Design review of a minibinder against a Streptomyces AlkZ-like protein

The target was a DNA glycosylase AlkZ-like family protein from an unclassified Streptomyces.

Target sequence: MALQAQQPASPYLALWNRLADFDPAGLDAAFTDHAVVKATLMRLTLHAVHAEDHAVFREAMHPVIRASRLGSRFTASGLTAEDAEKLVPGLLEFADRPRTTAECEAWLGERLGARPAPGAWWGLRQFTPLLHAPTAPPWSFGHRPSYIAPRTGPPR

Starting binder sequence: SQEDLQRQKQLIIRLIELAIEYKQNGASIKLGESVLDALIELSNLGAPFGAEEHALELEAIVDAKSEEGVAEFMNKFLRSENFKAYLERVMNH

A model of the two together, with the target as the first chain:
């Protein structure tokens, strides 16, 4: 089951409405323990899913998600899709722990030799199955996104 | 962070300026591109009013070179309750 998560409270409300004995602390722990993850999936929006299901959903959605970021703002950033693909392994290594947008853009700027346009990160972050890293209450995710590489290995 | 909030305020002011330009001069692809750039930055900053969904929609319109689509987008966007609520929260903080 994939729960809409564009708003941080939405997965909590969805489960509360569907489960008679829902305990929000259970979902908090599930995010903290990485048993449930938050990532871009169906309809190009954020979803909360079990970590074991994320790889299957993300692999199925990858062509659509990636293609959605190859528009004019990615092109205007000066990156090609080939450039972005070459950056993917380093990005996954860099995101071995939670990284903010500012940190990711600084990391990208060091590799490009110039401050990246916003379209560069906008596009690159969707060439990989990056997760949103959970933060402190409320709702396990704050206003400021942080990203982390998934802990599972490559797809089989 | 305080720096992220200040940047969000700057981008909101920019969107207001672009809304005024739209009302005075009508839609154009260049207007659409300017609005899209602000929405992408707001999305990267995690703005909760659906900036990412708006940016995806508007980019498709801009890439199709549809000035009519930009006008329709702007009319819908400027009436969005989520954006209005976000604007008030940020500008009053």
């Amino acid at each position: 089951m994939a729960l809409q998560a564009q708003q941080p409270a939405s997965p909590y409300l969805a489960l509360w409405n569907r489960l008679a004995d829902f305990d929000p602390a259970g979902l908090d722990a599930a995010f903290t323990d990485h048993a449930v993850v938050k990532a871009t999936l169906m309809r190009l929006t954020l979803h909360a899913v079990h970590a074991e299901d994320h790889a299957v959903f993300r692999e199925a959605m990858h062509p659509v998600i990636r293609a959605s970021r190859l528009g004019s703002r990615f092109t205007a950033s000066g990156l090609t899709a080939e450039d972005a693909e070459k950056l993917v392994p380093g990005l996954l290594e860099f995101a071995d722990r939670p990284r903010t947008t500012a940190e990711c853009e600084a990391w990208l700027g060091e590799r490009l030799g110039a401050r990246p346009a916003p379209g560069a990160w906008w596009g690159l972050r969707q060439f990989t199955p990056l997760l949103h890293a959970p933060t402190a209450p409320p709702w396990s995710f704050g206003h400021r996104p942080s990203y982390i590489a998934p802990r599972t290995g490559p797809p089989r | 962070s305080q720096e992220d909030l200040q940047r969000q305020k700057q981008l909101i002011i920019r969107l207001i300026e672009l809304a005024i330009e739209y009302k005075q001069n009508g839609a154009s692809i260049k207007l659409g591109e300017s609005v899209l750039d602000a929405l992408i930055e707001l999305s990267n900053l995690g703005a909760p009013f659906g900036a990412e969904e708006h940016a995806l929609e508007l980019e498709a319109i801009v890439d199709a070179k549809s000035e009519e689509g930009v006008a329709e987008f702007m009319n819908k966007f400027l009436r969005s309750e989520n954006f209005k609520a976000y604007l008030e929260r940020v500008m009053n903080h």

All structures and binding outcomes described here were computed, and none was measured.

The first design made four substitutions in the binder's second helix: E33S, L36W, N44F and L45E. Glu33 had formed a salt bridge with target Arg73, and Leu36 had rested against the same arginine. Asn44 had hydrogen-bonded to target Thr101 and the Pro118 backbone, while Leu45 had only grazed the target's His143–Pro145 loop. Predicted binding was far worse than that of the parent, the best design so far. The variant could not be placed reliably on the target. Losing a salt bridge and the hydrogen-bonding amide of Asn44 may have contributed, but no single substitution could be blamed.

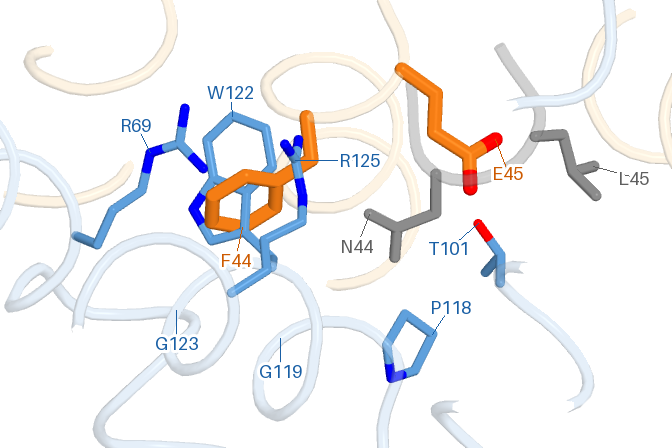
N44F and L45E overlaid on the parent's pose near target Thr101, Pro118 and Trp122, with old side chains gray, new ones orange and target residues blue. The close-ups each come from a single predicted structure, whose polar contacts are dashed; the text counts only contacts that most of the models share.

The second design combined V35L, N44D, L56Q and K76E. Binder Val35 and Lys76 had made no lasting contact, Asn44 had bonded to target Thr101 and Pro118, and Leu56, in the third helix, had nestled against target Leu44, Ser68 and Trp122. In terms of predicted binding, this design was greatly inferior to the parent. No trustworthy complex emerged. Glutamine would have brought a polar group into a largely hydrophobic contact, and aspartate lacks asparagine's side-chain hydrogen-bond donor, so either could have mattered.

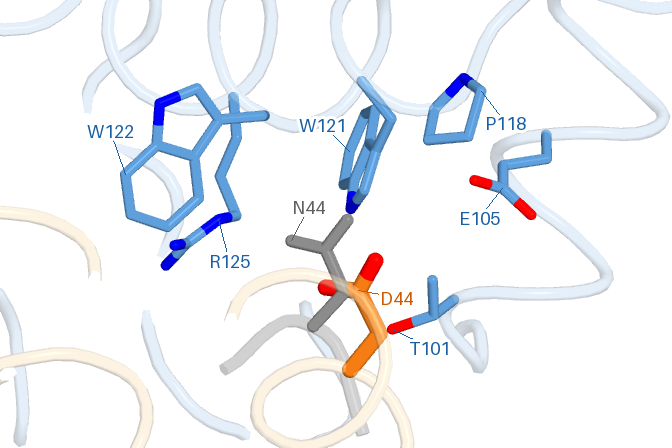
N44D among target Thr101, Glu105, Pro118, Trp121, Trp122 and Arg125.

The third design carried D37S, E41K, E52R and L56Q. Binder Asp37 had paired with target Arg73, and Glu41 had lain against Pro118. Glu52 had formed salt bridges with target Arg69 and Arg125 and, like Leu56, had touched Trp122. Swapping in these residues gave a much weaker predicted binder, with no dependable bound position. Three acids had been removed and two bases added opposite an arginine-rich surface, so repulsion was a plausible cause, although the loss of Leu56 clouded that reading.

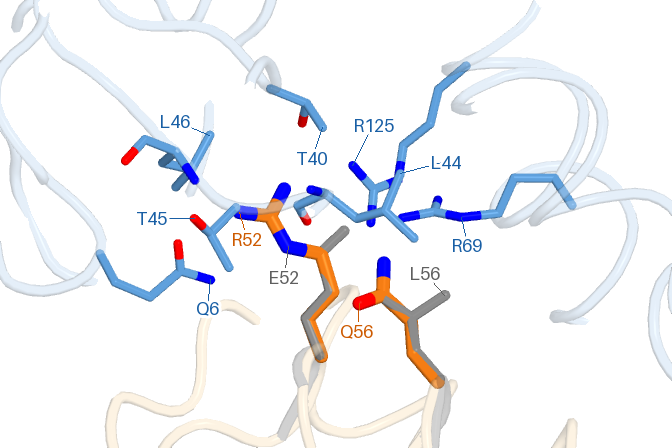
E52R and L56Q overlaid on the parent's pose near target Leu44, Arg69 and Arg125.

The fourth design introduced D4R, E41Q, G46Y and E59D. Binder Asp4 had formed a salt bridge with target Arg144, Glu41 had touched Pro118, and Gly46 had brushed His143 and Pro145. Glu59 had lain along target Gly71 and Arg73, hydrogen-bonding to the backbone of Ser72 and Arg73. These substitutions, placed in the parent, shifted predicted binding very unfavorably and left the docking uncertain. An arginine facing Arg144, a ring replacing a loop glycine and an acid too short to reach the target backbone were all possible causes.

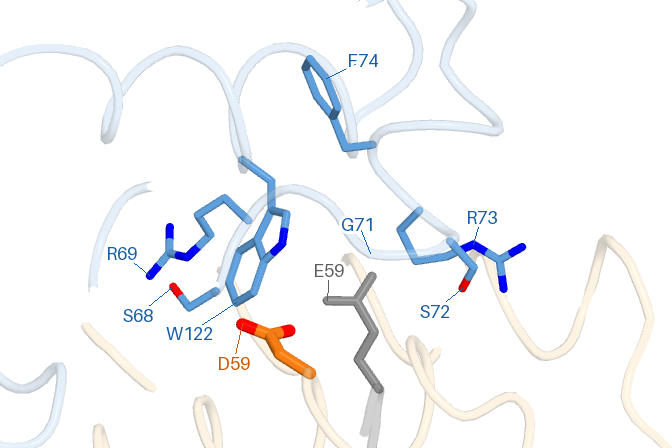
E59D overlaid on the parent's pose beside target Gly71, Ser72 and Arg73.

The fifth design paired Q24E with S34E, in the binder's first and second helices. Neither original residue had maintained contact with the target. All told, the variant was predicted to bind about as well as the parent, which was retained. Neither glutamate found a partner, suggesting that extra negative charge did little when placed away from the target's arginines.

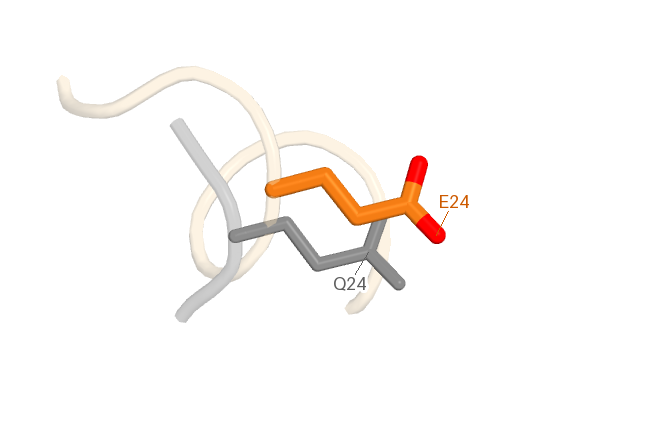
Q24E, with no target residue near enough to be drawn.

The sixth design brought together L36D, G46V, E53L and E59H. Binder Leu36 had leaned on target Arg73, and Gly46 had skimmed His143 and Pro145. Glu53 had hydrogen-bonded to target Gln6 and touched Thr45, while Glu59 had engaged the backbone of Ser72 and Arg73. With these substitutions, the binder was predicted to hold the target far less firmly. Its position could not be resolved. Leucine could not have kept the hydrogen bond to Gln6, and histidine was probably a poor replacement for a backbone-binding carboxylate, but their effects were not separated from the others.

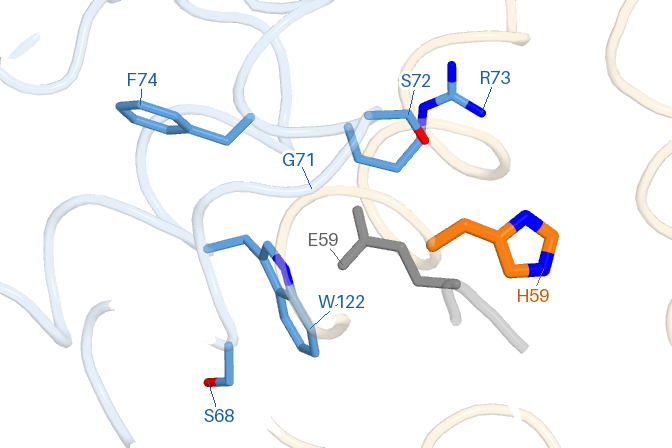
E59H overlaid on the parent's pose near target Gly71, Ser72, Arg73 and Phe74.

The seventh design contained E33W and L56Q. Binder Glu33 had paired with target Arg73, and Leu56 had sat against Leu44, Ser68 and Trp122. Predicted binding after these substitutions was far worse than the parent's, and no reliable arrangement was found. L56Q had now appeared with different partners in three designs that fared equally badly. That pointed toward a need for a hydrophobic side chain at position 56, without isolating it.

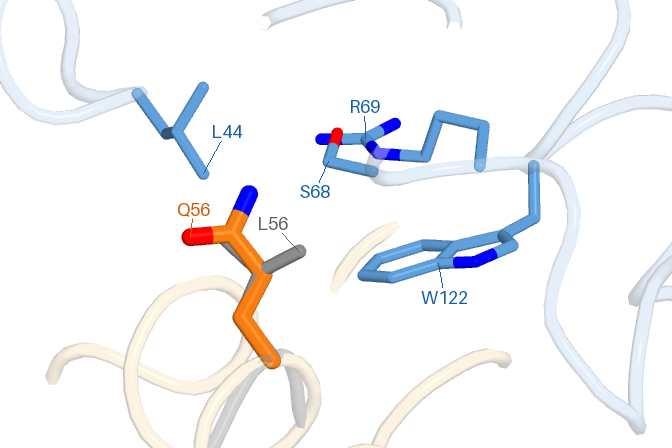
L56Q overlaid on the parent's pose among target Leu44, Ser68, Arg69 and Trp122.

The eighth design made the single substitution I40T. Binder Ile40, in the second helix, had been tucked against target Arg73, Pro118 and Trp122. For predicted binding, threonine made the binder markedly inferior to the parent. The complex lost its well-defined pose, and here one substitution was responsible. Threonine keeps isoleucine's branching but is smaller and carries a hydroxyl, so it probably underfilled a site that needed a closely fitting nonpolar group.

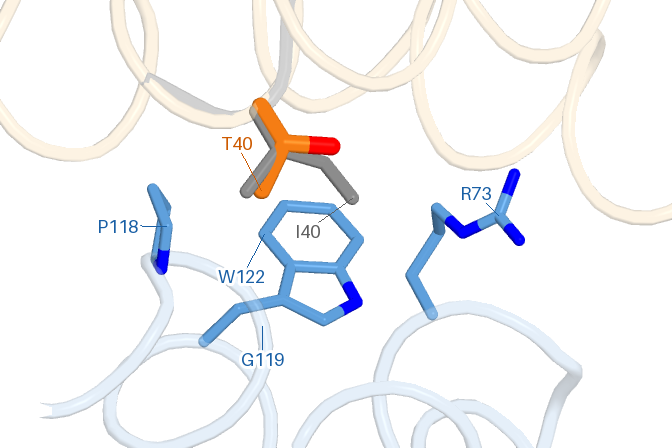
I40T overlaid on the parent's pose near target Arg73, Pro118, Gly119 and Trp122.

The ninth design combined S43A, A64S, E68A and E72K. Of the binder residues replaced, only Ser43 had consistently touched the target, at Trp122. Swapping in the four produced a stronger predicted binder, which became the parent. Ala43 still lay against Trp122, and the other three stayed out of contact. A methyl group may have suited the indole ring better than a hydroxyl, and alanine also favors helices, but the gain belonged to the set as a whole.

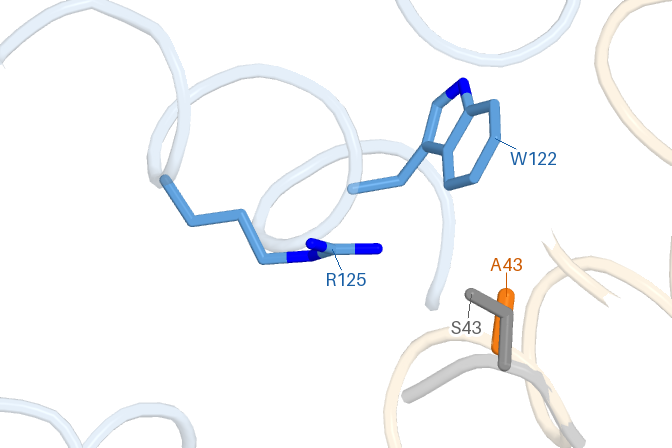
S43A beside target Trp122 and Arg125.

The tenth design carried E33Q and A43L. In the new parent, binder Glu33 had only grazed target Arg73, while Ala43 had rested on Trp122. The pair shifted predicted binding sharply for the worse, leaving no credible pose. Since Glu33 had already been marginal, crowding by leucine was the likelier explanation. Serine and alanine had both fitted at position 43, and there may have been room for little more.

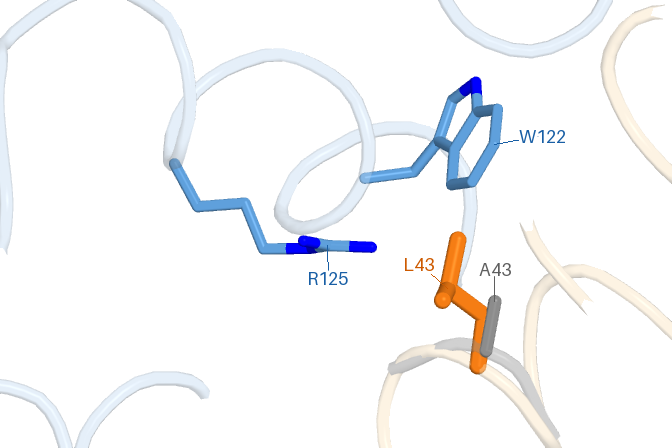
A43L overlaid on the parent's pose beside target Trp122 and Arg125.

The eleventh design joined S1D to Q24E. Ser1, at the binder's amino terminus, had made only a glancing contact with target Arg144, and Gln24 had made no regular contact. Overall, this variant was predicted to bind more strongly, and both substitutions were carried forward. Asp1 lay against Arg144 and formed a salt bridge with it, whereas Glu24 remained unpartnered. The new ion pair was the probable source of the gain, particularly as Q24E had been part of an earlier neutral design.

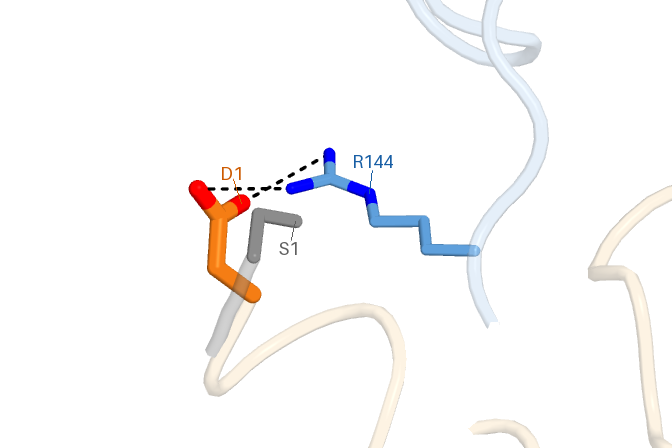
S1D beside target Arg144.

The twelfth design introduced L36Y and A55Y. Binder Leu36 had lain against target Arg73, and Ala55 against Trp122. With the two tyrosines, the binder was expected to hold the target much less firmly. No convincing complex was obtained. Aromatic rings can stack well on arginine and tryptophan, but these may have been too large for the space between the binder's helices and the target.

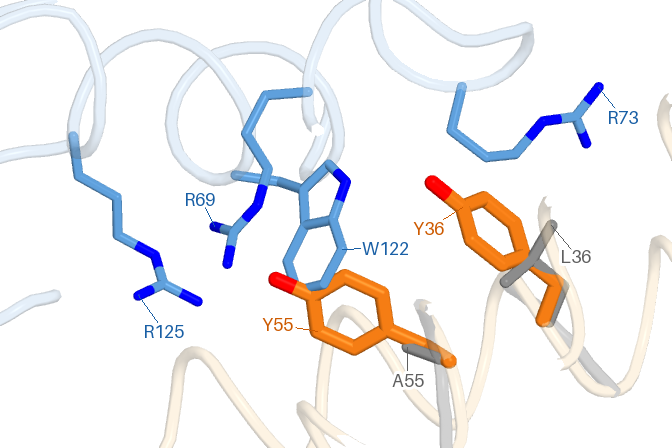
L36Y and A55Y overlaid on the parent's pose near target Arg69, Arg73, Trp122 and Arg125.

The thirteenth design made D1E and L45F. Binder Asp1 had formed the salt bridge with target Arg144, and Leu45 had lightly brushed the His143–Pro145 loop. Predicted binding afterward was far worse than the parent's, with the pose undetermined. The parent's contacts did not readily explain so large a loss. D1E preserved the charge, which cast some suspicion on the rigid phenylalanine ring.

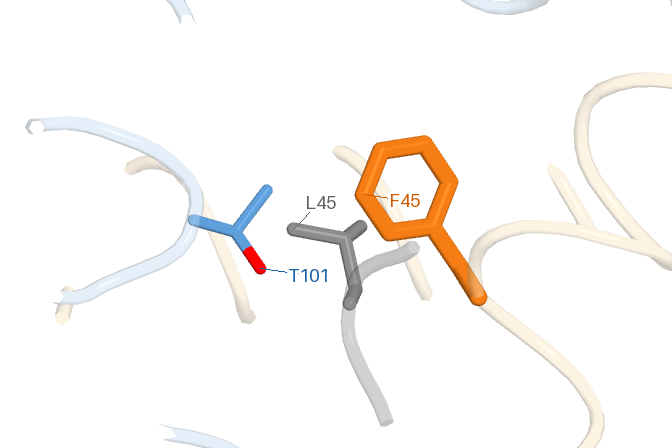
L45F overlaid on the parent's pose near target Thr101.

The fourteenth design changed one residue in the binder's first helix, Q8E. Gln8 had had no persistent contact with the target. In terms of predicted binding, the substitution made the binder superior to the parent, and it was kept. Glu8 lay against target Arg144 and formed a salt bridge with it, while Asp1 lost its own bridge to that residue. Binder Pro48 also gained a contact with target His143. An acid held on a helix was probably a steadier partner for the arginine than one on a mobile terminus.

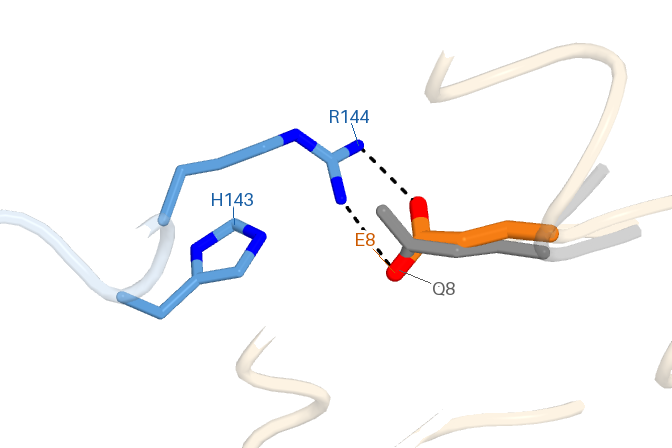
Q8E near target His143 and Arg144.

The fifteenth design combined L5Q, I40W, G46L and D63Y. Binder Leu5 and Gly46 had been at the fringe of the target's His143–Pro145 loop. Ile40 had fitted against target Arg73, Pro118 and Trp122, and Asp63 had hydrogen-bonded to the side chain and backbone of Ser72. Swapping in these residues left a far weaker predicted binder that could not be docked with confidence. Tryptophan may have overfilled the site that threonine seemed to underfill, although losing the bonds to Ser72 or the loop glycine could also have been costly.

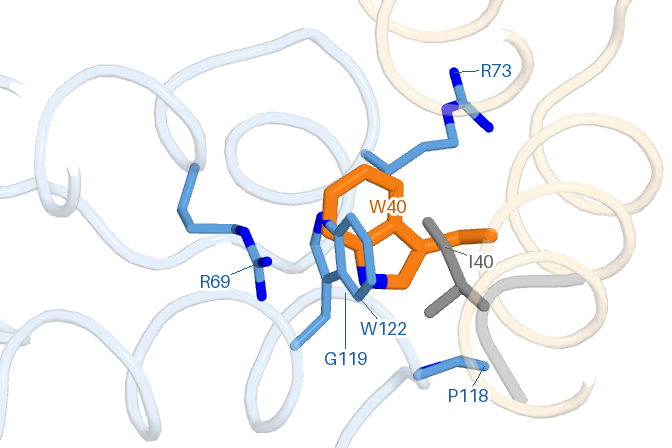
I40W overlaid on the parent's pose near target Arg73, Pro118 and Trp122.

The sixteenth design paired L45M with L58A. Binder Leu45 had just reached the target's His143–Pro145 loop, and Leu58 had stayed clear of the interface. Placed in the parent, the two shifted predicted binding favorably, and both were carried forward. Met45 touched the loop just as lightly, Ala58 made no lasting contact, and binder Asp4 and Glu8 no longer nestled against target Arg144, though the Glu8 salt bridge survived. The contacts did not account for the improvement.

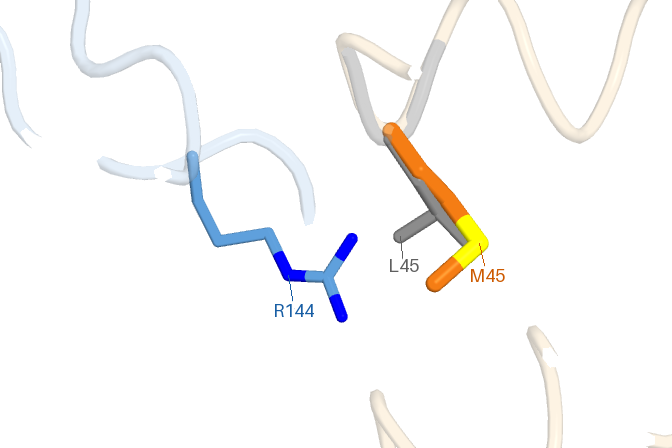
L45M near target Arg144.

The seventeenth design carried N44D and A60K. In this parent, binder Asn44 had hydrogen-bonded to target Thr101, Arg125 and the Pro118 backbone, and had touched Trp121. Ala60 had not engaged the target. All told, the variant was predicted to bind more weakly and was set aside, although it retained a defined pose. Asp44 kept the backbone bond to Thr101, touched Trp121 and Trp122, and formed a salt bridge with Arg125. However, it lost the bond to Pro118 and sat close to the like-charged target Glu105. Lys60 found no partner.

Elsewhere, binder Glu33 gained contact with target Arg73 and Asp37 with Pro118, but binder Arg7 moved near target Arg115. Binder Ala43, Glu52 and Glu59 lost their respective contacts with target Trp122, Gln126 and Gly71. The missing donor and the repulsion from Glu105 probably outweighed the new salt bridge, though an effect of A60K could not be excluded.

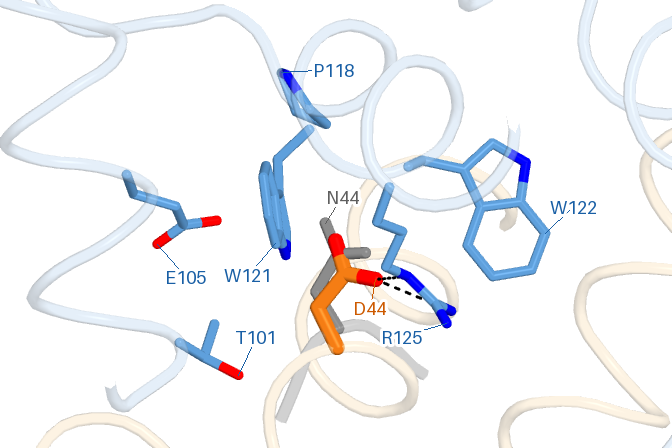
N44D surrounded by target Thr101, Glu105, Pro118, Trp121, Trp122 and Arg125.

The eighteenth design made the single substitution D1S, restoring the original terminal residue. By then, binder Asp1 had no sustained contact with the target. With serine, the binder was predicted to hold the target about as firmly, and the parent was retained. Ser1 made no steady interaction either. The terminal acid had apparently become dispensable once Glu8 paired with target Arg144.

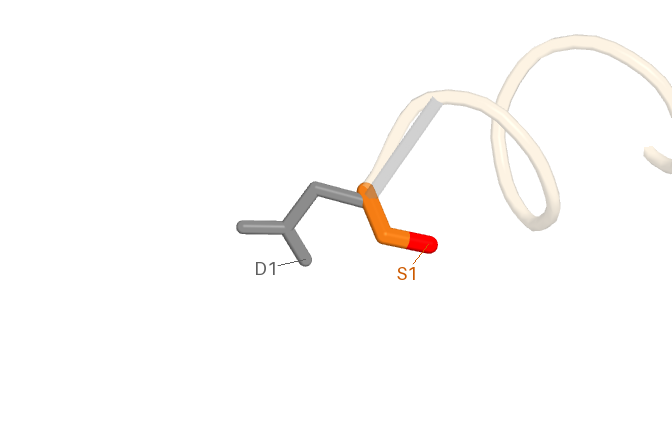
D1S, with no target residue within drawing range.

The best design overall was the sixteenth, which carried S1D, Q8E, Q24E, S43A, L45M, L58A, A64S, E68A and E72K. It was predicted to bind far better than the starting design, and its interface was modelled with confidence.

Final binder sequence: DQEDLQREKQLIIRLIELAIEYKENGASIKLGESVLDALIELANMGAPFGAEEHALEAEAIVDSKSEAGVAKFMNKFLRSENFKAYLERVMNH

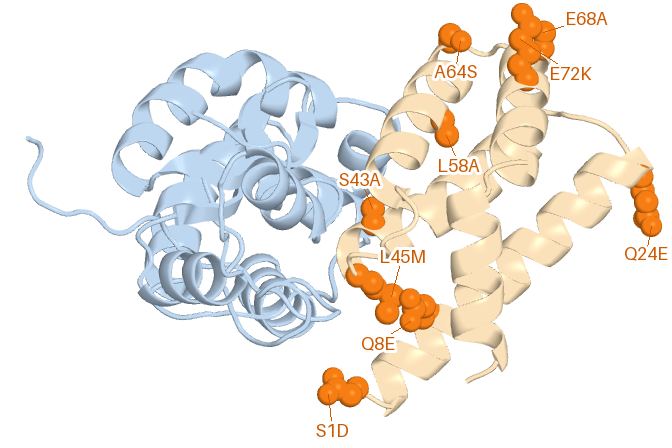
The final complex, with the target pale blue, the binder pale orange and the side chains that differ from the start as orange spheres.

The predictions favored a closely fitted nonpolar center around target Trp122, supplied by the binder's second and third helices. Isoleucine at binder position 40 had the clearest support, since replacing it with threonine alone was enough to lose the pose. The best design also placed small alanines at 43 and 55 against Trp122, leucine at 56 against Leu44 and Trp122, and leucine at 36 against Arg73.

Around that center, the predictions favored acids with specific partners. Binder Glu8 met target Arg144, Asp37 met Arg73, and Glu52 met Arg69 and Arg125. Binder Glu53, Glu59 and Asp63 hydrogen-bonded to target Gln6, the Ser72–Arg73 backbone and Ser72, respectively. Of these acids, only Glu8 was tested alone. Position 44 appeared to need a neutral amide that could donate a hydrogen bond to target Pro118 without repelling Glu105.

The predictions argued against polar residues at binder positions 40 and 56, bulky additions at 36, 40, 43 and 55, replacement of Gly46, and positive charges facing the target's arginines, though most of this evidence came from combined substitutions. Added acids appeared most useful where they could reach a target arginine, and even a new salt bridge did not ensure better predicted binding when it came with a lost hydrogen bond and a like charge nearby.